The target is the glutamine-hydrolyzing GMP synthase from Rhodobacterales, or possibly one domain of it.

Target sequence: MKIGILQAGHTPDEMRPQTENYGGLCAALLDGHGFKFDVFSVVNEQFPKDEFQADAWLITGSRHGVYEDLPFIKPLKALILRIVAAKKPLVGICFGHQIIAQTMGGHVEKFSGGWSIGLTDYQFEGQKVRINAWHQDQVVTLPPKARCTGSNGFCKYAFLEYEDAIFSLQAHPEFDSAFIHGLIQFRGKKNVPQTLLETAQSKLSDPNSNDILAEKIAAFFKSKAG

Starting minibinder: SRRDRVDDALERELDRWLRGASPGERREMLDVRLPFVLLKILNFFHRVARRLERNGGTLSPEQRRRDAREFRRLMRKLRRTLRKMQQ

The two are predicted to dock like this:
């Protein structure tokens, strides 16, 4: 099965020599499940020819908000609708979670309650999972064809499943503690309150549930592909 | 033992780098690059431990080979990071 990864942003330049870009992080998350990956840097207006260039699709995170007037946003929303019309499975992570929700009739805003940063607890499908977060924007209005499958006290619509073979989450199962360490060093100092950075740093050695989410995403792709 | 010699060599390389690095180079390596690699290794051990717990203390031959390859890759990355500290 070929997964098309729609890379909607770039990891910090300072980290790229040591880490993958967002597309590579998502491919590494799903390694060992028999997938092949093609990465399309839609943030740089490098789109797939059409929605049939892959068997299933994944939209990555980004530093951008879905409400920004950027050249790639409208074409990406149009591609989402074509993927849905073609009945292809779609997964969204962070920005991908948000742009799918906005496209499908929900609403995204910069959350007045601030940031969620670092290893964070969620309830997902009746169990507790611990996944790294790095966001201020969140989905605040549920899309009509979506149901919430996970949340916490800060992020009400943290996990969404749609009638149209879409699964998405706000947190980053593709981020391990090494990546969060890098974000603290290269992005956190400018925009994130110091107390949140210190809390995130204190949890860097704690185990996460990334493998549980990787298995969920892989099973979702396999079960929904026709 | 051979293990003790490898550990001693790595310690000597770190010591040489720390003595020769500028304050800015020392801060970047100690605060960013080295912790990054060490956290990757810790994350790997957390994943292996969780797989063993979920699988009743066993791993398939294929999983063992994948884990062995990843461990060797991380050790090579650690060694490269330590060698760059000599520059």

All structures here are computed, and every statement about binding comes from a prediction rather than a measurement.

The first trial puts asparagine in place of Leu10, a residue on the binder's first helix with no lasting target contact. Predicted affinity increases sharply, and this becomes the best design so far. Asn10 rests against the target's Pro17, as does the binder's Glu13 now, while its Arg2 and Val6 reach the target's Glu20. Recruiting the first helix probably explains the gain.

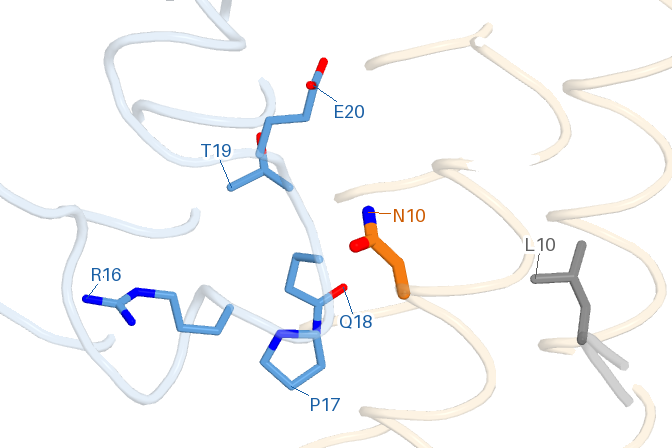
Asparagine (orange) in place of the binder's Leu10 (gray), beside target residues Arg16 to Glu20 (blue). Here and below, any dashes link polar atoms that lie close in one sampled model; the description keeps to bonds found in a majority of the models.

Next comes arginine in place of Pro35, which lies against the target's His181 from the second helix. Computed binding goes up, and the mutation is kept. Arg35 touches the same histidine, and the binder's Asn10 gains a hydrogen bond to the backbone of target Gln18. Proline cannot donate a helical backbone hydrogen bond, so its removal may matter more than arginine's arrival.

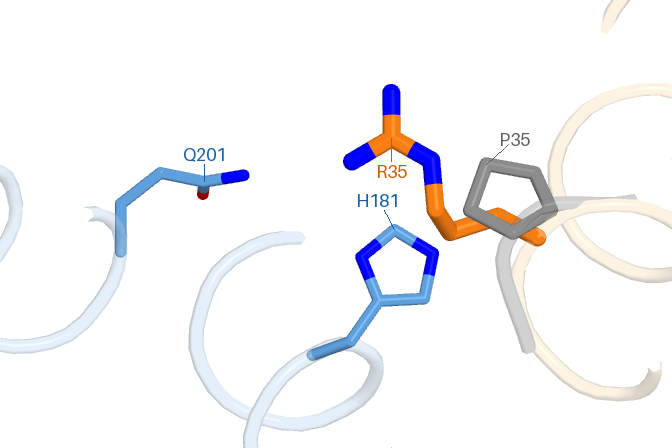
Arginine in place of Pro35, with the target's His181 and Gln201.

Further along that helix, alanine goes in place of Leu42, which contacts the target's Ser205. This is predicted to weaken binding, so leucine stays. Alanine seems too short to reach the serine, and the binder's nearby His46 also loses touch with target Pro207.

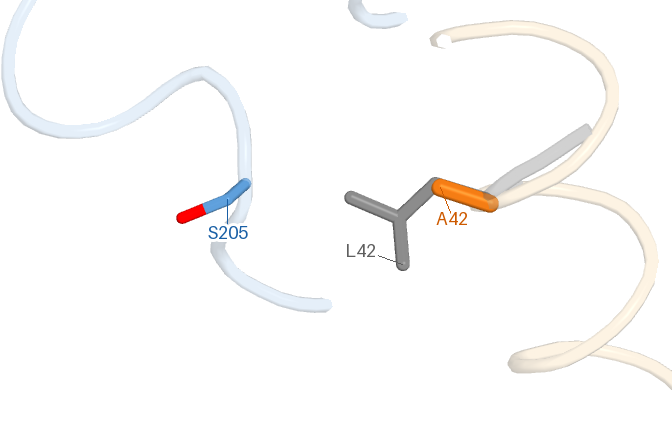
Alanine in place of Leu42, with the target's Ser205.

The fourth trial tries valine in place of Leu39, which nestles among the target's Ser177, Ala178, His181 and Leu204. Predicted affinity decreases steeply, and the mutation is dropped. Valine touches only target Asp176 and Ala178, the binder shifts, and its first helix loses salt bridges to target Glu20 and Asp31. Leucine's extra reach appears to seat the whole binder.

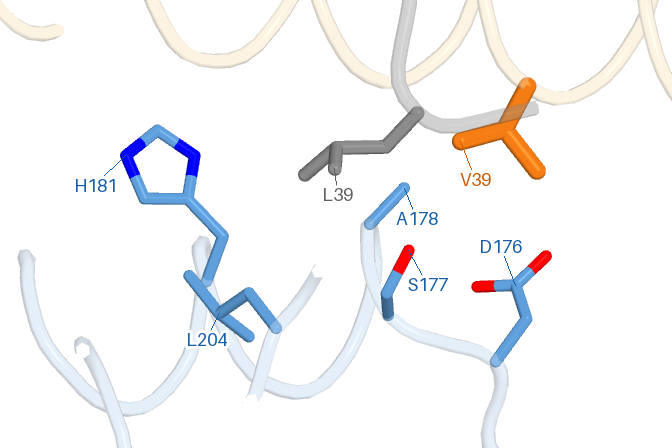
Valine in place of Leu39, with the target's Asp176, Ser177, Ala178, His181 and Leu204.

Back on the first helix, methionine goes in place of Asn10, which touches the target's Pro17 and Thr19 and hydrogen-bonds to the Gln18 backbone. Computed binding holds steady, and asparagine is retained. Methionine lies against all three residues, suggesting that a snug fit can substitute for the hydrogen bond. Why the original leucine does so much less is unclear.

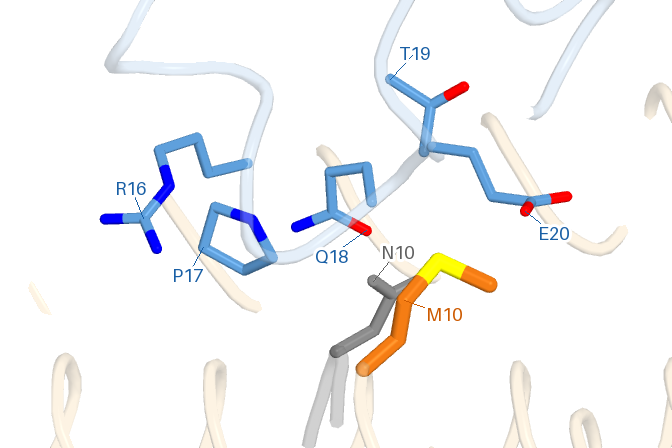
Methionine in place of Asn10, with target residues Arg16 to Glu20.

The following trial places tyrosine in place of Arg33, a second-helix residue that hydrogen-bonds to the target's Gln18 and the backbone of Pro17. The mutation is predicted to weaken binding greatly and is set aside. Tyrosine still touches Gln18 but makes neither bond, and the binder's Asn10 loses its own bond to that residue. Arginine's long reach and multiple donors probably hold this polar network together.

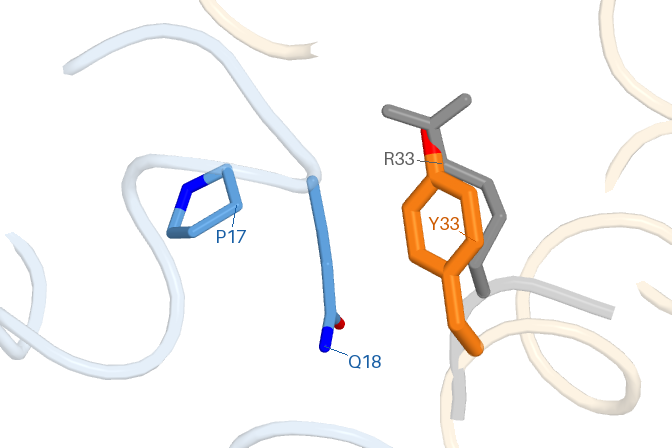
Tyrosine in place of Arg33, with the target's Pro17 and Gln18.

Then comes alanine in place of the binder's Arg16, which sits near another positive charge, the target's own Arg16. Predicted affinity is essentially unchanged, so the best design so far stands. Alanine makes no stable contact, and any repulsion it relieves seems minor.

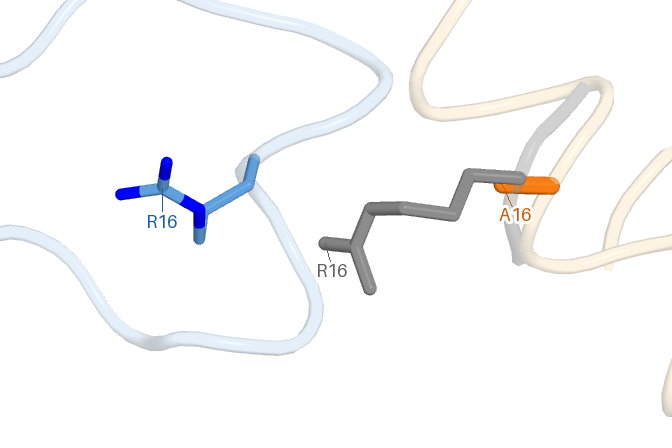
Alanine in place of the binder's Arg16, with the target's Arg16.

The eighth trial uses phenylalanine in place of Leu14, a first-helix contact for the target's Pro17. Computed binding goes down, and leucine remains. The ring still meets Pro17, but the binder's Asn10 loses its hydrogen bond and its Arg3 switches from target Asp31 to Glu20. The added bulk may nudge the helix out of position.

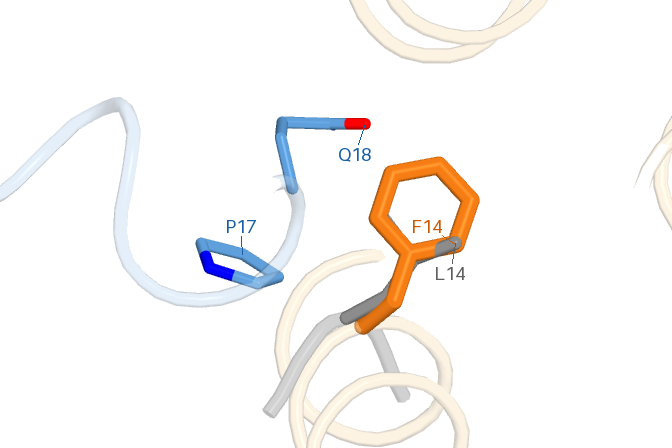
Phenylalanine in place of Leu14, with the target's Pro17 and Gln18.

On the second helix, phenylalanine goes in place of Lys40, which touches the target's Ala178 and forms a salt bridge with Asp176. Predicted affinity decreases, and the mutation is discarded. Only the Ala178 contact survives. The binder's Phe36 picks up new contacts, but these apparently cannot repay the lost charge pair.

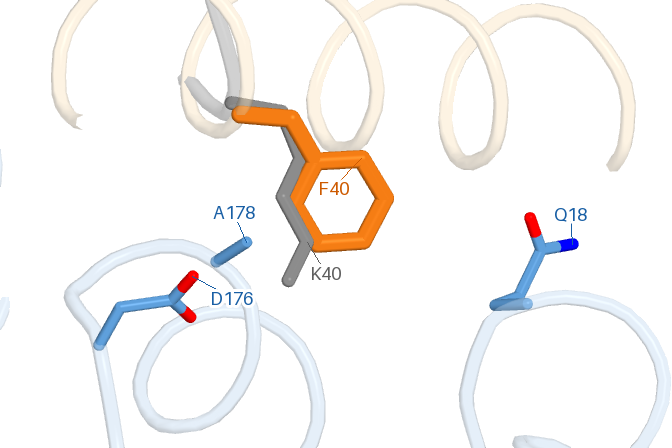
Phenylalanine in place of Lys40, with the target's Gln18, Asp176 and Ala178.

The tenth trial combines lysine in place of Leu42, beside the target's Ser205, with lysine in place of Arg50, which pairs with target Asp211 and hydrogen-bonds to the Asn208 backbone. Computed binding goes down a long way, and neither is kept. Lys42 adds a hydrogen bond to Ser205, but Lys50 only grazes Asn208 and misses Asp211. Keeping the charge does not preserve arginine's contacts, though either mutation could be responsible for the drop.

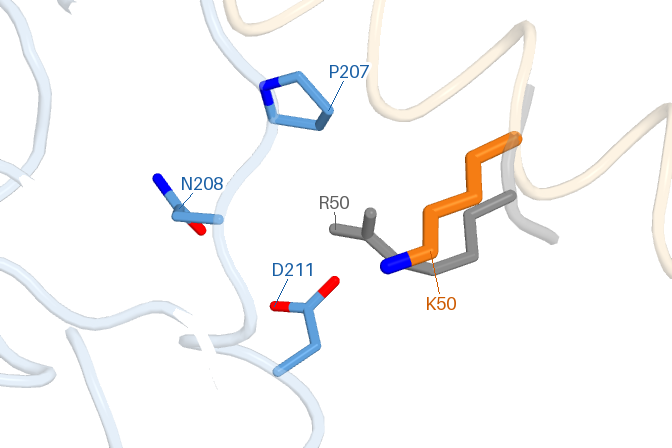
Lysine in place of Arg50, with the target's Pro207, Asn208 and Asp211.

Next is phenylalanine in place of Glu13, which lies against the target's Arg16 and Pro17. This is predicted to weaken binding severely, so glutamate stays. The ring touches the same two residues, while the binder's Asn10 loses its hydrogen bond. An acid plausibly suits the neighboring arginine better, but the contacts do not fully explain so large an effect.

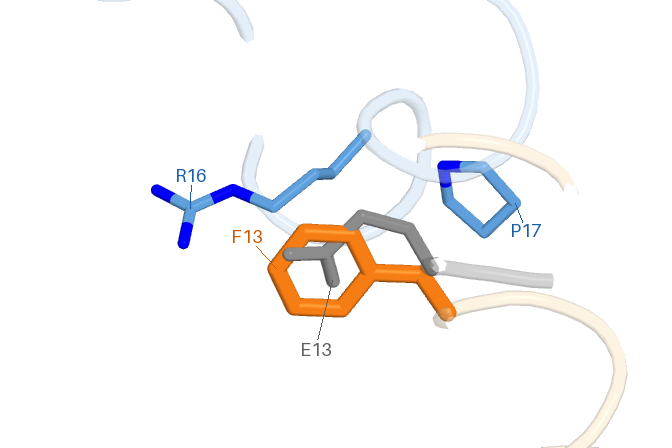
Phenylalanine in place of Glu13, with the target's Arg16 and Pro17.

The twelfth trial pairs alanine in place of Arg19, which has no regular target contact, with phenylalanine in place of Val32, which touches the target's Gln185 and Phe186. Predicted affinity increases, and both mutations join the best design so far. Ala19 stays clear of the target. Phe32 keeps valine's partners and adds Met15, Gln18, His181 and Gly182, bridging two target helices. Filling that space is the likelier cause, although neither mutation is tested alone.

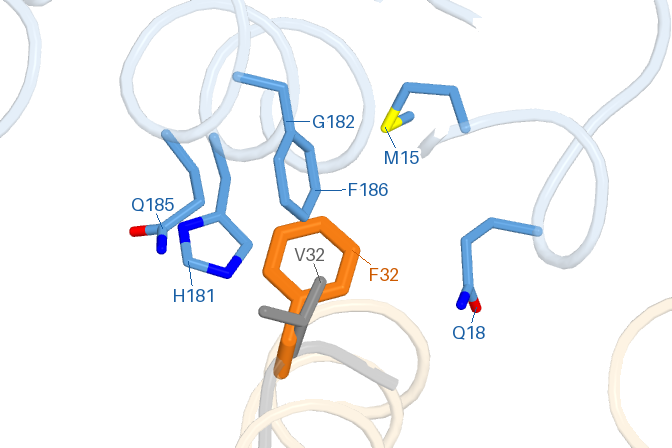
Phenylalanine in place of Val32, with the target's Met15, Gln18, His181, Gly182, Gln185 and Phe186.

Another trial puts phenylalanine in place of Leu42, the binder's contact with target Ser205. Computed binding goes down, and the mutation is left behind. The ring finds no additional partner, and the binder's adjacent Asn43 loses its hydrogen bond to target Asp176. With alanine also falling short, this spot seems to favor a medium-sized side chain.

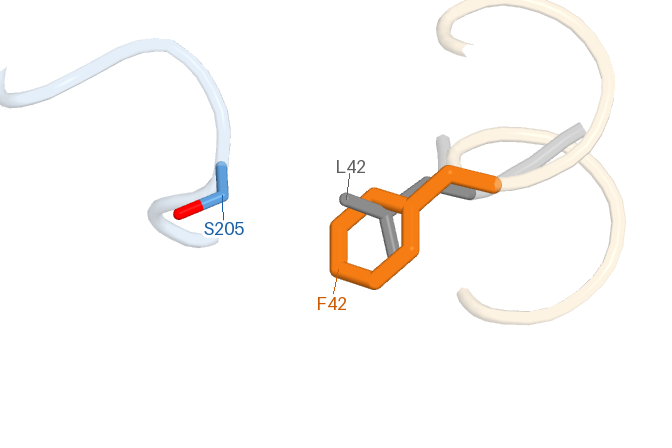
Phenylalanine in place of Leu42, with the target's Ser205.

Two mutations follow together: alanine in place of Asn10, which contacts the target's Pro17, Gln18 and Thr19, and histidine in place of Leu74, a third-helix residue with no persistent target contact. Predicted affinity decreases, and both are dropped. Ala10 merely brushes target Arg16 and Pro17, and His74 finds no partner. The lost reach at position 10 may be the cause, but histidine could also disturb the binder's fold.

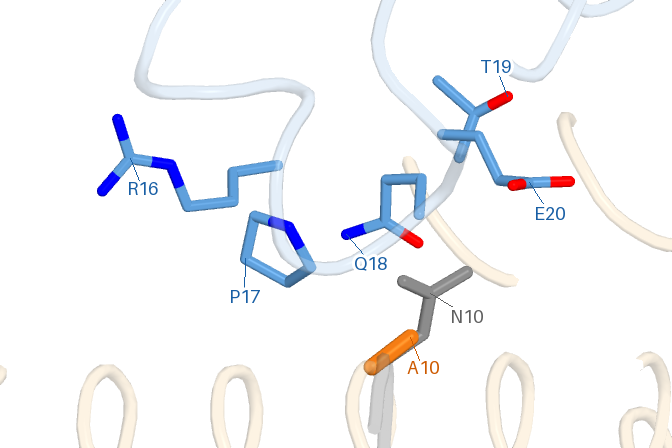
Alanine in place of Asn10, with target residues Arg16 to Glu20.

The fifteenth trial has threonine in place of Arg35, against the target's His181. Computed binding stays about level, and arginine is kept. Threonine maintains the histidine contact despite being short and neutral, supporting the idea that the earlier gain came from removing proline.

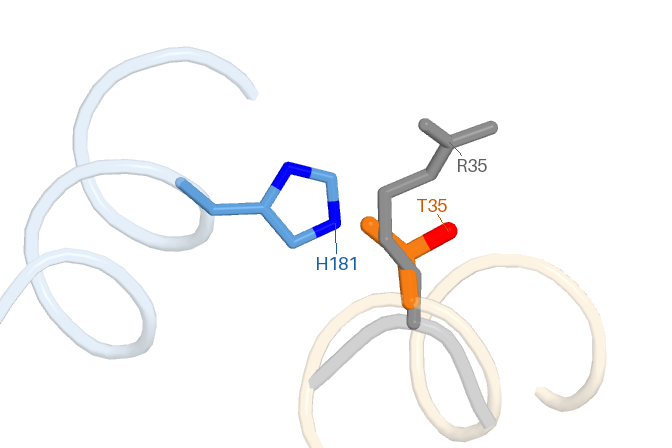
Threonine in place of Arg35, with the target's His181.

On the third helix, threonine goes in place of Arg66, which only skims the target's Asp31 and Gly32. Predicted affinity hardly moves, and the best design so far is unchanged. Threonine loses even that faint contact, which suggests it contributes little.

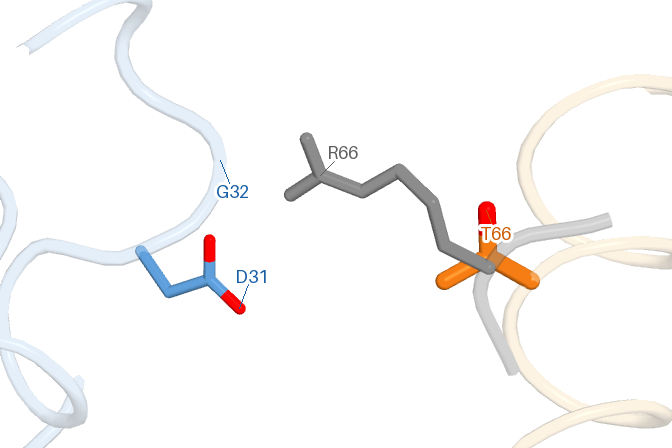
Threonine in place of Arg66, with the target's Asp31 and Gly32.

Alanine in place of Asn10, beside target Pro17 to Thr19, is then combined with methionine in place of Lys77, which lightly touches target Gln18 from the third helix. The pair is predicted to weaken binding and is not adopted. Ala10 scarcely reaches Pro17, Met77 makes no lasting contact, and the binder's Arg33 loses its bond to the Pro17 backbone. Two declines sharing Ala10 cast suspicion on it without isolating it.

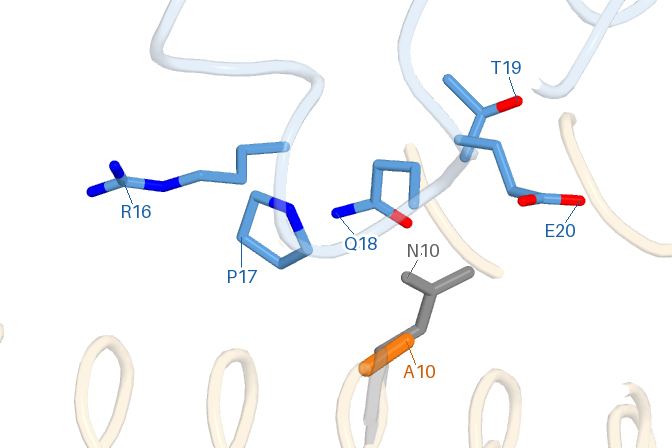
Alanine in place of Asn10, with target residues Arg16 to Glu20.

The eighteenth trial brings tyrosine in place of Lys40, the salt-bridge partner of target Asp176, and arginine in place of His46, which touches target Pro207 and hydrogen-bonds to the Ser205 backbone. Computed binding goes down heavily, and neither is carried forward. Arg46 keeps those contacts and adds a backbone bond to target Asp206, while Tyr40 touches only Ala178. The broken salt bridge probably contributes, as with phenylalanine, though arginine may share the blame.

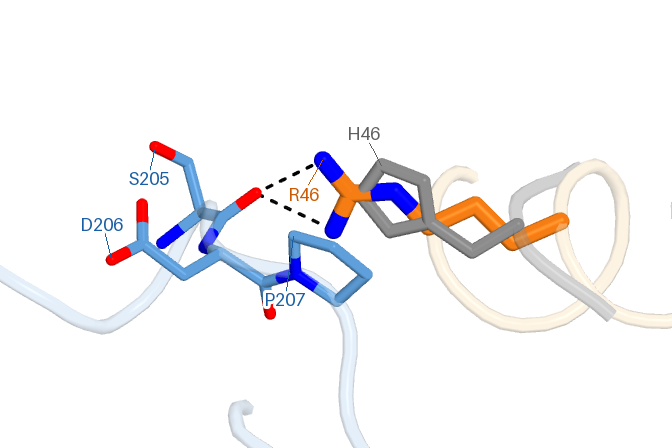
Arginine in place of His46, with the target's Ser205, Asp206 and Pro207.

The best design overall comes from the twelfth trial and carries Asn10, Ala19, Phe32 and Arg35. Its modelled interface is confident, and its predicted affinity is far above that of the start.

Final sequence: SRRDRVDDANERELDRWLAGASPGERREMLDFRLRFVLLKILNFFHRVARRLERNGGTLSPEQRRRDAREFRRLMRKLRRTLRKMQQ

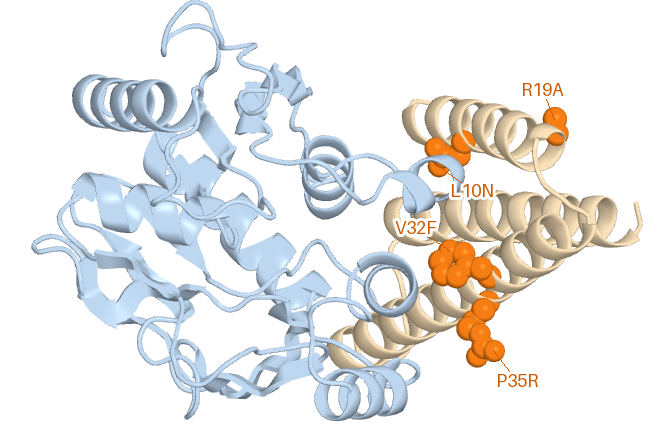
The final complex, with the target in pale blue, the binder in pale orange and the side chains that differ from the start as orange spheres.

For this target, the predictions favor a binder whose second helix supplies well-fitted hydrophobic side chains: an aromatic ring at 32 between target Met15 and Phe186, leucine at 39 reaching His181 and Leu204, and leucine at 42 against Ser205. Around these they favor Arg33 bonding to target Pro17 and Gln18, Lys40 paired with Asp176 and, less certainly, Arg50 paired with Asp211. The first helix does best hugging target Pro17, with asparagine or methionine at 10, glutamate at 13 and leucine at 14.

Binder positions 16 and 66 appear tolerant, and 35 accepts arginine or threonine. The predictions argue against proline at 35, shortening the leucines at 39 and 42, and placing aromatic rings at 13, 14, 33, 40 or 42, where they reach no new target residue and tend to cost hydrogen bonds or salt bridges.